A tryptophan on a short helix, flanked by a leucine and a nearby proline, marked the site addressed here on a ferredoxin from Anaerolineaceae (the sequence may represent a single domain of the protein). The binder was a nanobody of 118 residues. None of the designs was made or assayed, and every structure and effect on binding described below was computed.

Target sequence: MEGTLYQITERCTGCGVCRLWCPVKAIRGHKKSRHVILSSCISCGVCGRVCGFAAIIDDRGSLATRIAMRDWFKPAWDYGLCNGCGKCAEVCPAKCIEMVLTSEGTATHPFLSRPAMCIGCQFCKNCCEKMAIQSS

Starting nanobody: EVQLVESGGGLVQPGGSLRLSCTASGMDFYRFIMGWYRQAPGNQRELAATISHFDNTDYADSVKGRFTISRDKNTVYLQMNSLKPEDTAVYYCHLFYLDDDVDRLQYWGQGTQVTVSS

The two are predicted to dock like this:
């Protein structure tokens, strides 16, 4: 199982940005010291997307690439395909998806209620059995 | 226009408590890392505490266990307990946007004086 965890390398400067962005608080460290990723990591990848020092190795052993936040994945739903199951809201580690009433008021569907909290992990897209979720 | 309104500073005896607050307006600060820096006379400005929108916090070692940072939307608070004379400083609200591929945005408050003296 240890080969499936994200890792922080010696390139880490101890800036703490990755720790501040971790939605599950799986990163520990002090300023100016190499940080460490704990086993509670969920492999969401946000630490690699925000690291300005190329210090993050992903769960496949590859160097994670920093990505500007404007280019991170954010979900958009095809409501014609969506069945309203709510799995995307349950899996979201940033809790930025809410189930809200449809315009008819008889059912619920997912909505990206706090888009600024989205961390680009794609867990919502990957869990969707109806393939109703694409990048916005 | 971005505005920061700081409050809660003042004069307090050693062992006392103060609660600083800083409310930001003029844009959506949801993604900003919010925090407090402090500067004593003759010293460089130093971090006291920061908080992210996931409530991940960072504290200077000198304040750990005594200060608690929290946030609610565009307002950041610093609860300061067990204050010592060494905590005397101007405390600055600091907002920071973390996207290095876009213009980095920082905003500083005007500062609020905290004086701890008997």
């Amino acid at each position: 199982m240890e080969g499936t965890l994200y890792q922080i390398t010696e390139r880490c400067t101890g800036c703490g940005v990755c720790r501040l962005w971790c939605p599950v608080k799986a990163i520990r460290g002090h300023k100016k010291s190499r940080h460490v990723i704990l086993s509670s990591c969920i492999s969401c990848g946000v630490c690699g997307r925000v690291c300005g020092f190329a210090a993050i190795i992903d769960d496949r052993g590859s160097l994670a690439t920093r990505i500007a936040m404007r280019d991170w994945f954010k979900p958009a739903w095809d409501y014609g395909l969506c069945n309203g199951c709510g799995k995307c809201a349950e899996v979201c580690p940033a809790k930025c998806i809410e189930m809200v009433l449809t315009s008819e008021g008889t059912a619920t569907h997912p909505f990206l209620s706090r888009p600024a909290m989205c961390i680009g992990c794609q867990f919502c897209k990957n869990c969707c059995e109806k393939m109703a979720i694409q990048s916005s | 226009e971005v505005q920061l309104v700081e409050s809660g500073g003042g004069l307090v005896q050693p062992g006392g408590s103060l609660r600083l607050s800083c409310t930001a307006s003029g844009m959506d600060f949801y993604r900003f890392i919010m925090g407090w820096y402090r500067q004593a006379p003759g010293n460089q400005r130093e971090l006291a505490a920061t908080i992210s929108h996931f409530d991940n916090t960072d504290y200077a070692d000198s304040v750990k266990g005594r200060f608690t940072i929290s946030r609610d939307k565009n307002t950041v608070y610093l609860q300061m307990n067990s204050l010592k004379p060494e905590d005397t400083a101007v405390y600055y609200c600091h907002l920071f946007y973390l996207d290095d591929d876009v213009d980095r945005l920082q905003y500083w408050g005007q500062g609020t004086q905290v004086t701890v003296s008997s």

Residues were numbered sequentially along each chain, not by an antibody scheme. In the starting model, the binder's CDR2 lay along the target's Arg19 to Lys25, with binder Phe54 nestled among target Trp21, Pro23, Ala94, Met117 and Ile119. CDR1 reached target Ala116 and Met117, while CDR3 met target Trp21 and Met69. Each trial mutated the current lead, initially the starting nanobody, and was compared with it.

## Trial 1

Asn56 to Leu in CDR2 was combined with Asp100 to Asn and Asp101 to Tyr in CDR3, and the variant was predicted to bind far worse. Asn56 had hydrogen-bonded to the target backbone at Arg19, Leu20 and Cys22, and also to Lys25, whereas the two aspartates only grazed the target around Arg66, Ala68 and Arg70. The variant could not be placed reliably. A leucine side chain cannot form hydrogen bonds, which suggested one cause, but the three mutations were not separated.

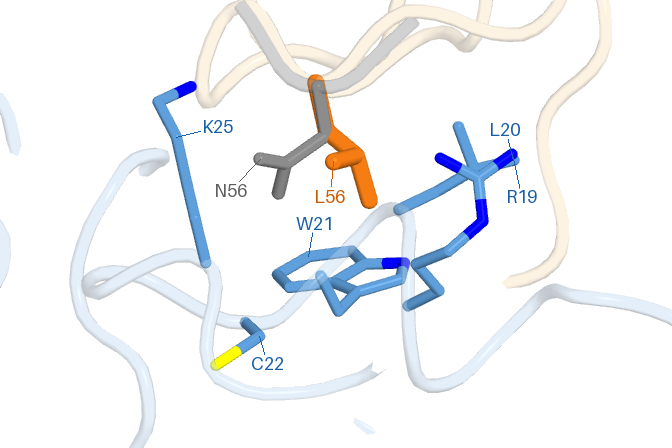
Asn56 to Leu, overlaid on the earlier pose near target Arg19, Leu20, Cys22 and Lys25, with the old side chain in gray, the new one in orange and target residues in blue. The close-ups each come from a single predicted structure, whose polar contacts are dashed; the description keeps to bonds found in a majority of the models.

## Trial 2

With Arg31 to Glu in CDR1, Asn56 to Glu and Leu98 to Ile in CDR3, predicted binding was sharply reduced. Arg31 had rested against target Met69 and Ala116 and hydrogen-bonded to the Ala116 backbone, while Leu98 touched target Trp21 and Met69. No dependable pose emerged. Glutamate at 31 might have relieved a repulsion from target Lys74, but neither new glutamate could ordinarily donate a hydrogen bond to a backbone carbonyl. Individual contributions remained unknown.

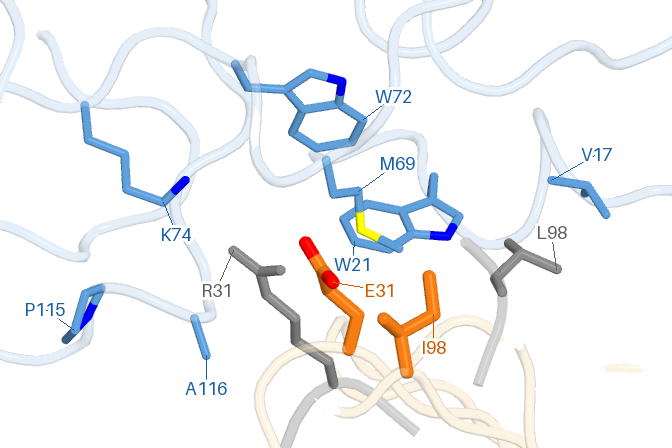
Arg31 to Glu and Leu98 to Ile, overlaid on the earlier pose near target Trp21, Met69, Lys74 and Ala116.

## Trial 3

Asn56 to Phe, made alone, came out behind in the prediction. The model no longer settled on a clear binding mode. A phenyl ring could not reproduce the amide's hydrogen bonds to the target backbone and Lys25, so the starting pose probably depended on them.

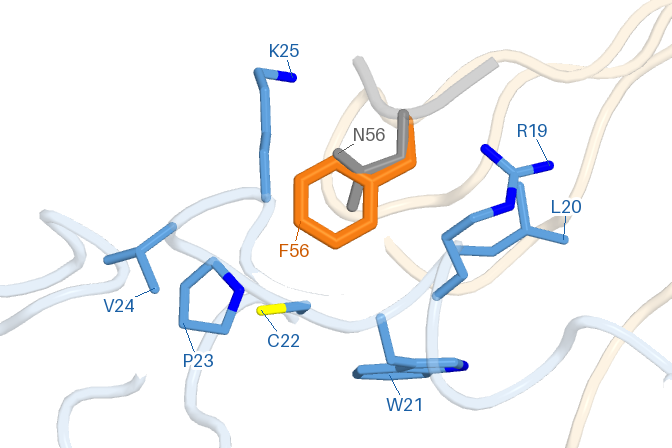
Asn56 to Phe, overlaid on the earlier pose beside target Arg19 to Lys25.

## Trial 4

Ile33 to Pro in CDR1 left predicted binding essentially unchanged. Proline kept isoleucine's contact with target Leu20, but the pose shifted. CDR2 gained a contact with target Cys22 and hydrogen bonds to Pro23 and Lys25, while binder Arg31 moved away from Met69 and Lys74 and lost its bond to Ala116. Gains and losses apparently offset one another, and the mutation was not kept at this point.

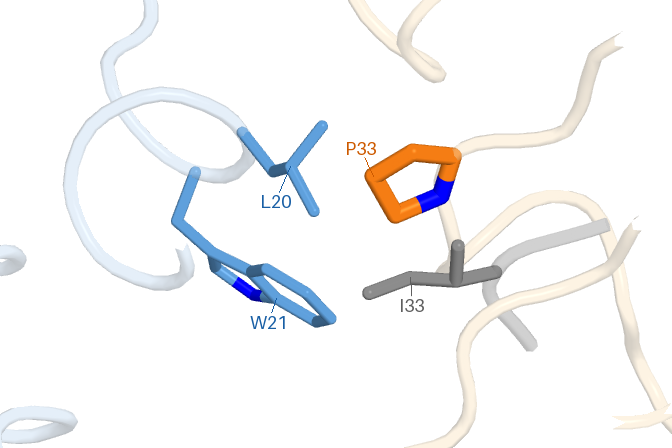
Ile33 to Pro, with target Leu20 and Trp21.

## Trial 5

Val102 to Thr in CDR3 came out about level in the prediction. Neither side chain, the two being similar in shape, made a lasting contact with the target. A salt bridge appeared between binder Asp100 and target Arg70 without evident benefit, and the current lead stayed the same.

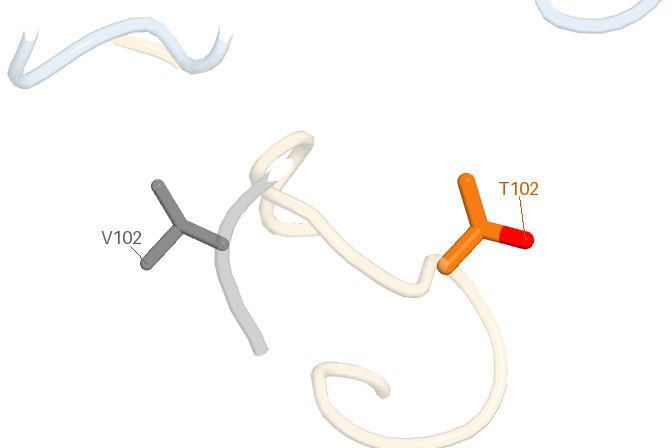
Val102 to Thr, with the old binder overlaid on the new pose and no target residue close enough to draw.

## Trial 6

After Asp100 to Glu, the nanobody was predicted to bind about as well as before. Aspartate had only brushed target Arg66, whereas glutamate hydrogen-bonded to it through its own backbone. Elsewhere, binder Tyr30 lost contact with target Arg114. This apparently even exchange did not displace the current lead.

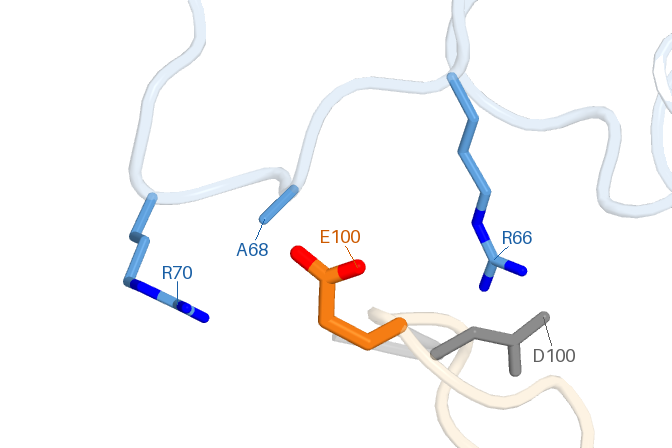
Asp100 to Glu, with target Arg66, Ala68 and Arg70.

## Trial 7

The combination of Tyr30 to Trp in CDR1, Asn56 to Lys and Asp100 to Glu came out far behind in the prediction. Tyr30 had lain against target Arg114, Ala116 and Met117, and the variant's position on the target was uncertain. Since Glu100 alone had been tolerated, suspicion fell on the larger ring at 30 or on the lysine, which removed the Asn56 amide and introduced a positive charge near target Arg19 and Lys25. The two could not be distinguished.

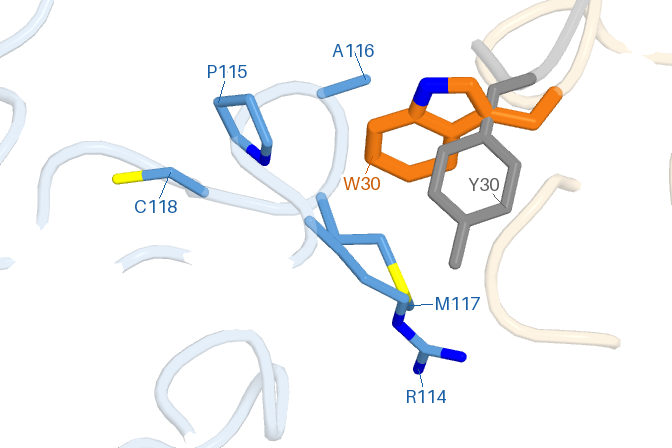
Tyr30 to Trp, overlaid on the earlier pose near target Arg114, Ala116 and Met117.

## Trial 8

Phe54 to Leu in CDR2 reduced predicted binding. The phenyl ring had occupied the hydrophobic patch formed by target Trp21, Pro23, Ala94, Met117 and Ile119, and without it no reliable pose was found. Leucine is also hydrophobic, so the patch probably required the size or flat face of an aromatic ring.

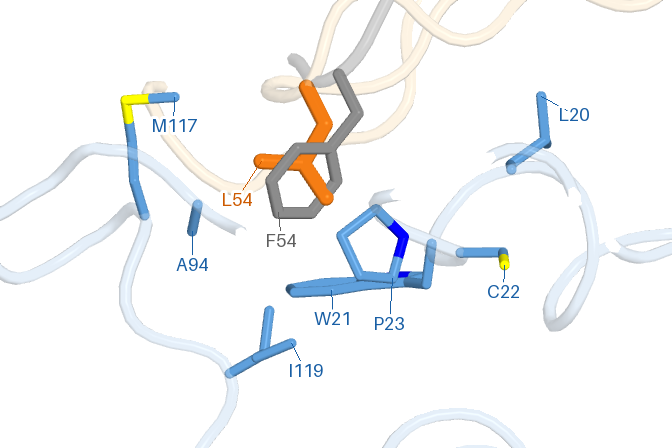
Phe54 to Leu, with target Trp21, Pro23, Ala94, Met117 and Ile119.

## Trial 9

Ile33 to Pro, Asp100 to Glu and Val102 to Thr were introduced together, and the variant was predicted to bind better. In a shifted pose, Pro33 touched target Trp21 as well as Leu20. Glu100 lay against target Ala68, hydrogen-bonded to the Met69 backbone and formed a salt bridge with Arg70, while Thr102 still had no stable contact.

Binder Phe32 also reached target Met69, and binder His53 gained hydrogen bonds to the backbones of Leu20 and Met117. Binder Arg31 moved clear of the like-charged Lys74, although the bonds from binder Ser52 to Leu20 and from binder Asp55 to Lys25 were lost. Each mutation had been neutral alone, so the gain seemed to arise from their combination. All three were carried forward in the current lead.

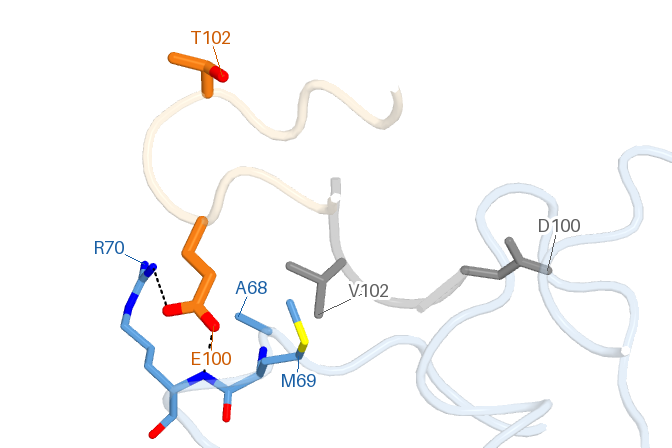
Asp100 to Glu and Val102 to Thr near target Ala68, Met69 and Arg70, with the old binder overlaid on the new pose.

## Trial 10

Ser52 to Pro in CDR2 was predicted to bind worse than the current lead. Both residues sat against target Leu20, but the salt bridge between binder Asp58 and target Arg19 disappeared. Proline restricts the backbone and may have altered the loop enough to break that pairing.

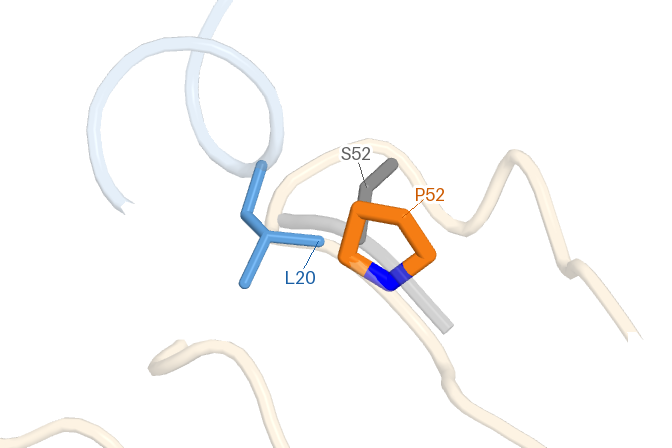
Ser52 to Pro, with target Leu20.

## Trial 11

When His53 in CDR2 was changed to Asn, the variant fell behind in the prediction. Histidine had pressed against target Trp21 and Met117, hydrogen-bonded to the Met117 backbone and paired main chain to main chain with Leu20. Asparagine made only glancing contact with all three. New contacts from binder Thr57 to target Lys25 and from binder Leu98 to Trp21 did not compensate, suggesting that the ring's bulk mattered along with its polarity.

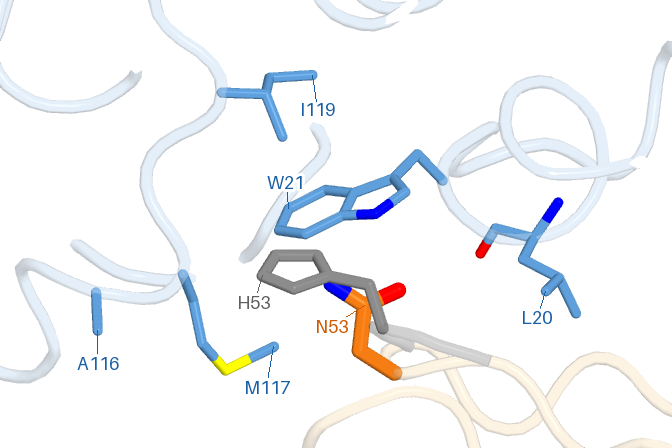
His53 to Asn, with target Leu20, Trp21 and Met117.

## Trial 12

Leu98 to Asp caused a large drop in predicted binding. In the current lead, Leu98 made only marginal contact with target Arg66, and the variant yielded no trustworthy pose. Losing so slight a contact did not explain the result. A short, charged side chain may have been costly to shield from water near target Val50 and Met69, despite the neighboring arginine.

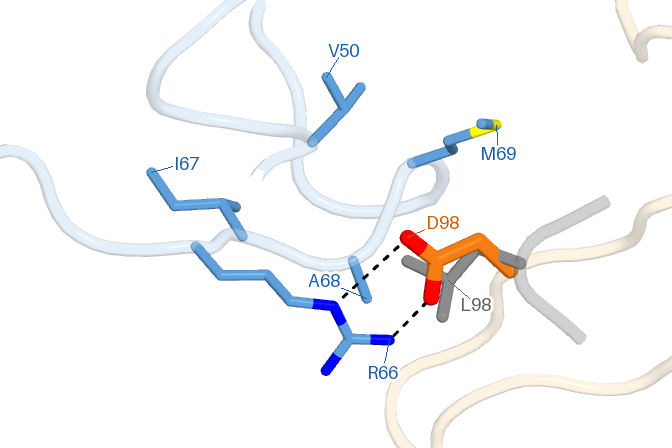
Leu98 to Asp, with target Val50, Arg66 and Met69.

## Trial 13

Leu98 to Gln came out ahead in the prediction. Where leucine had merely skimmed target Arg66, Gln98 formed a hydrogen bond to it through the binder's backbone. The longer, uncharged side chain perhaps let the loop settle against the target without the burial cost of aspartate. Gln98 joined the current lead.

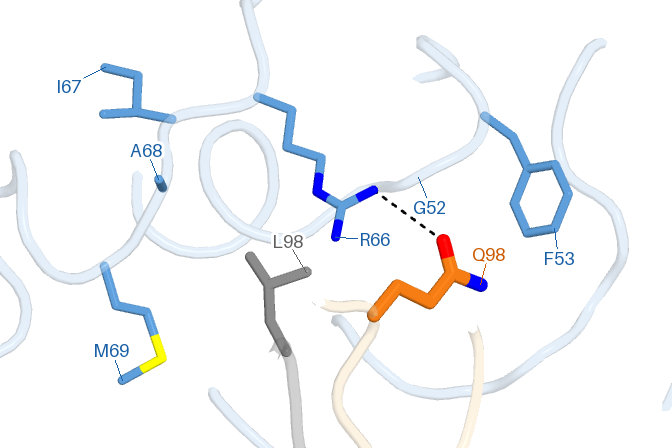
Leu98 to Gln, with target Gly52, Phe53, Arg66 and Met69.

## Trial 14

Asn56 to Phe was made again, now on the current lead, and predicted binding was improved. By this stage Asn56 had none of its original hydrogen bonds and simply leaned on target Lys25. Phenylalanine kept that contact, and its ring plausibly covered the lysine's aliphatic chain better. Binder Arg31 also moved away from the like-charged target Arg114, while binder Phe96 lost contact with target Val17.

The contrast with trial 3 suggested that position 56 could accept a ring once the pose no longer relied on the amide. Phe56 was retained.

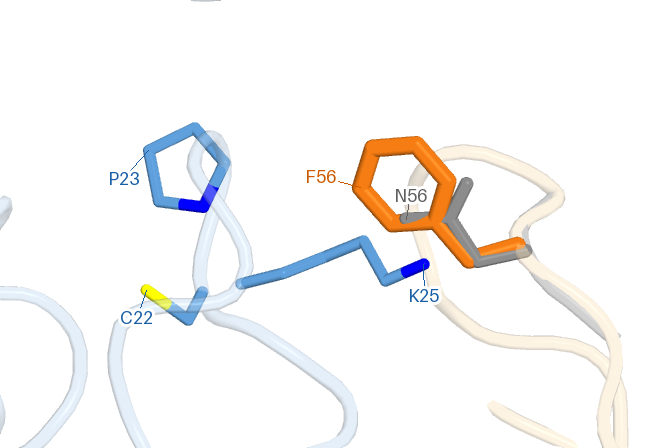
Asn56 to Phe, with target Cys22, Pro23 and Lys25.

## Trial 15

The Arg31 to Tyr variant was predicted to bind worse. Tyrosine touched target Ala116 and Met117 just as arginine had, so the contacts did not account for the difference. Arg31 was kept.

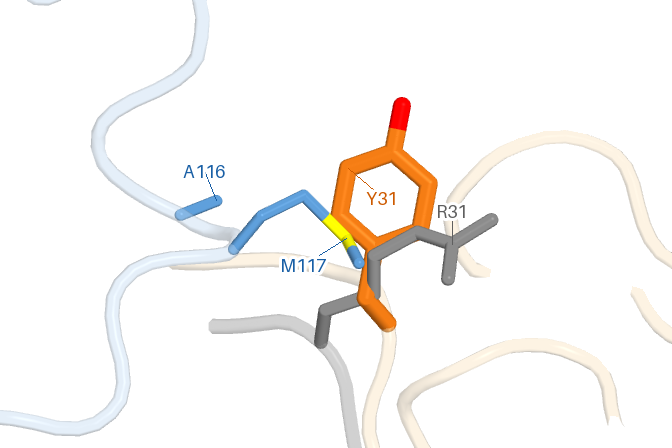
Arg31 to Tyr, with target Ala116 and Met117.

## Final design and target preferences

The best design overall was that of trial 14, carrying Pro33, Phe56, Gln98, Glu100 and Thr102. It was predicted to bind far better than the starting nanobody, and its interface was modelled with confidence.

Final nanobody: EVQLVESGGGLVQPGGSLRLSCTASGMDFYRFPMGWYRQAPGNQRELAATISHFDFTDYADSVKGRFTISRDKNTVYLQMNSLKPEDTAVYYCHLFYQDEDTDRLQYWGQGTQVTVSS

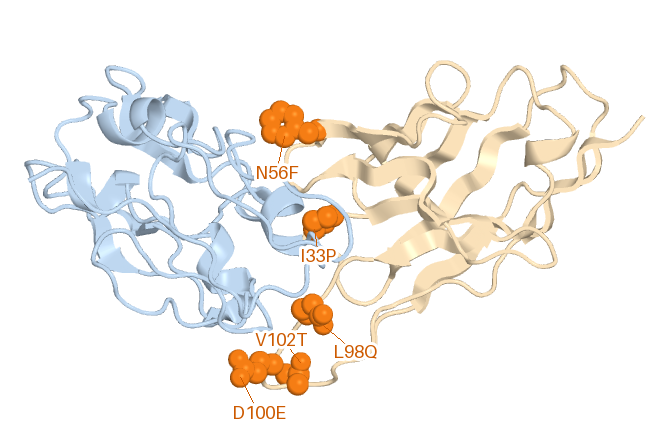
The final complex, with the target in pale blue, the binder in pale orange and side chains that differ from the start as orange spheres.

The predictions favored an interface centered on target Leu20, Trp21 and Met117. On the binder, this meant an aromatic ring at 54 to fill the patch beside Trp21, and a histidine at 53 that combined packing with hydrogen bonds to the target backbone. Pro33 and Ser52 lay against Leu20, Asp58 paired with Arg19, and Tyr30 and Phe32 met Met69.

Toward target Arg66, the predictions favored an uncharged glutamine at binder position 98. Glu100 also touched Arg66 in the final model, no longer bridging to Arg70, and had helped only as part of the set with Pro33 and Thr102. Position 56 depended on the pose, favoring asparagine while it bonded to the target backbone and phenylalanine once it only rested on Lys25.

The predictions disfavored smaller, ringless side chains at 53 and 54, proline at 52, aspartate at 98, tyrosine in place of Arg31, and the removal of Asn56 while its hydrogen bonds were in use.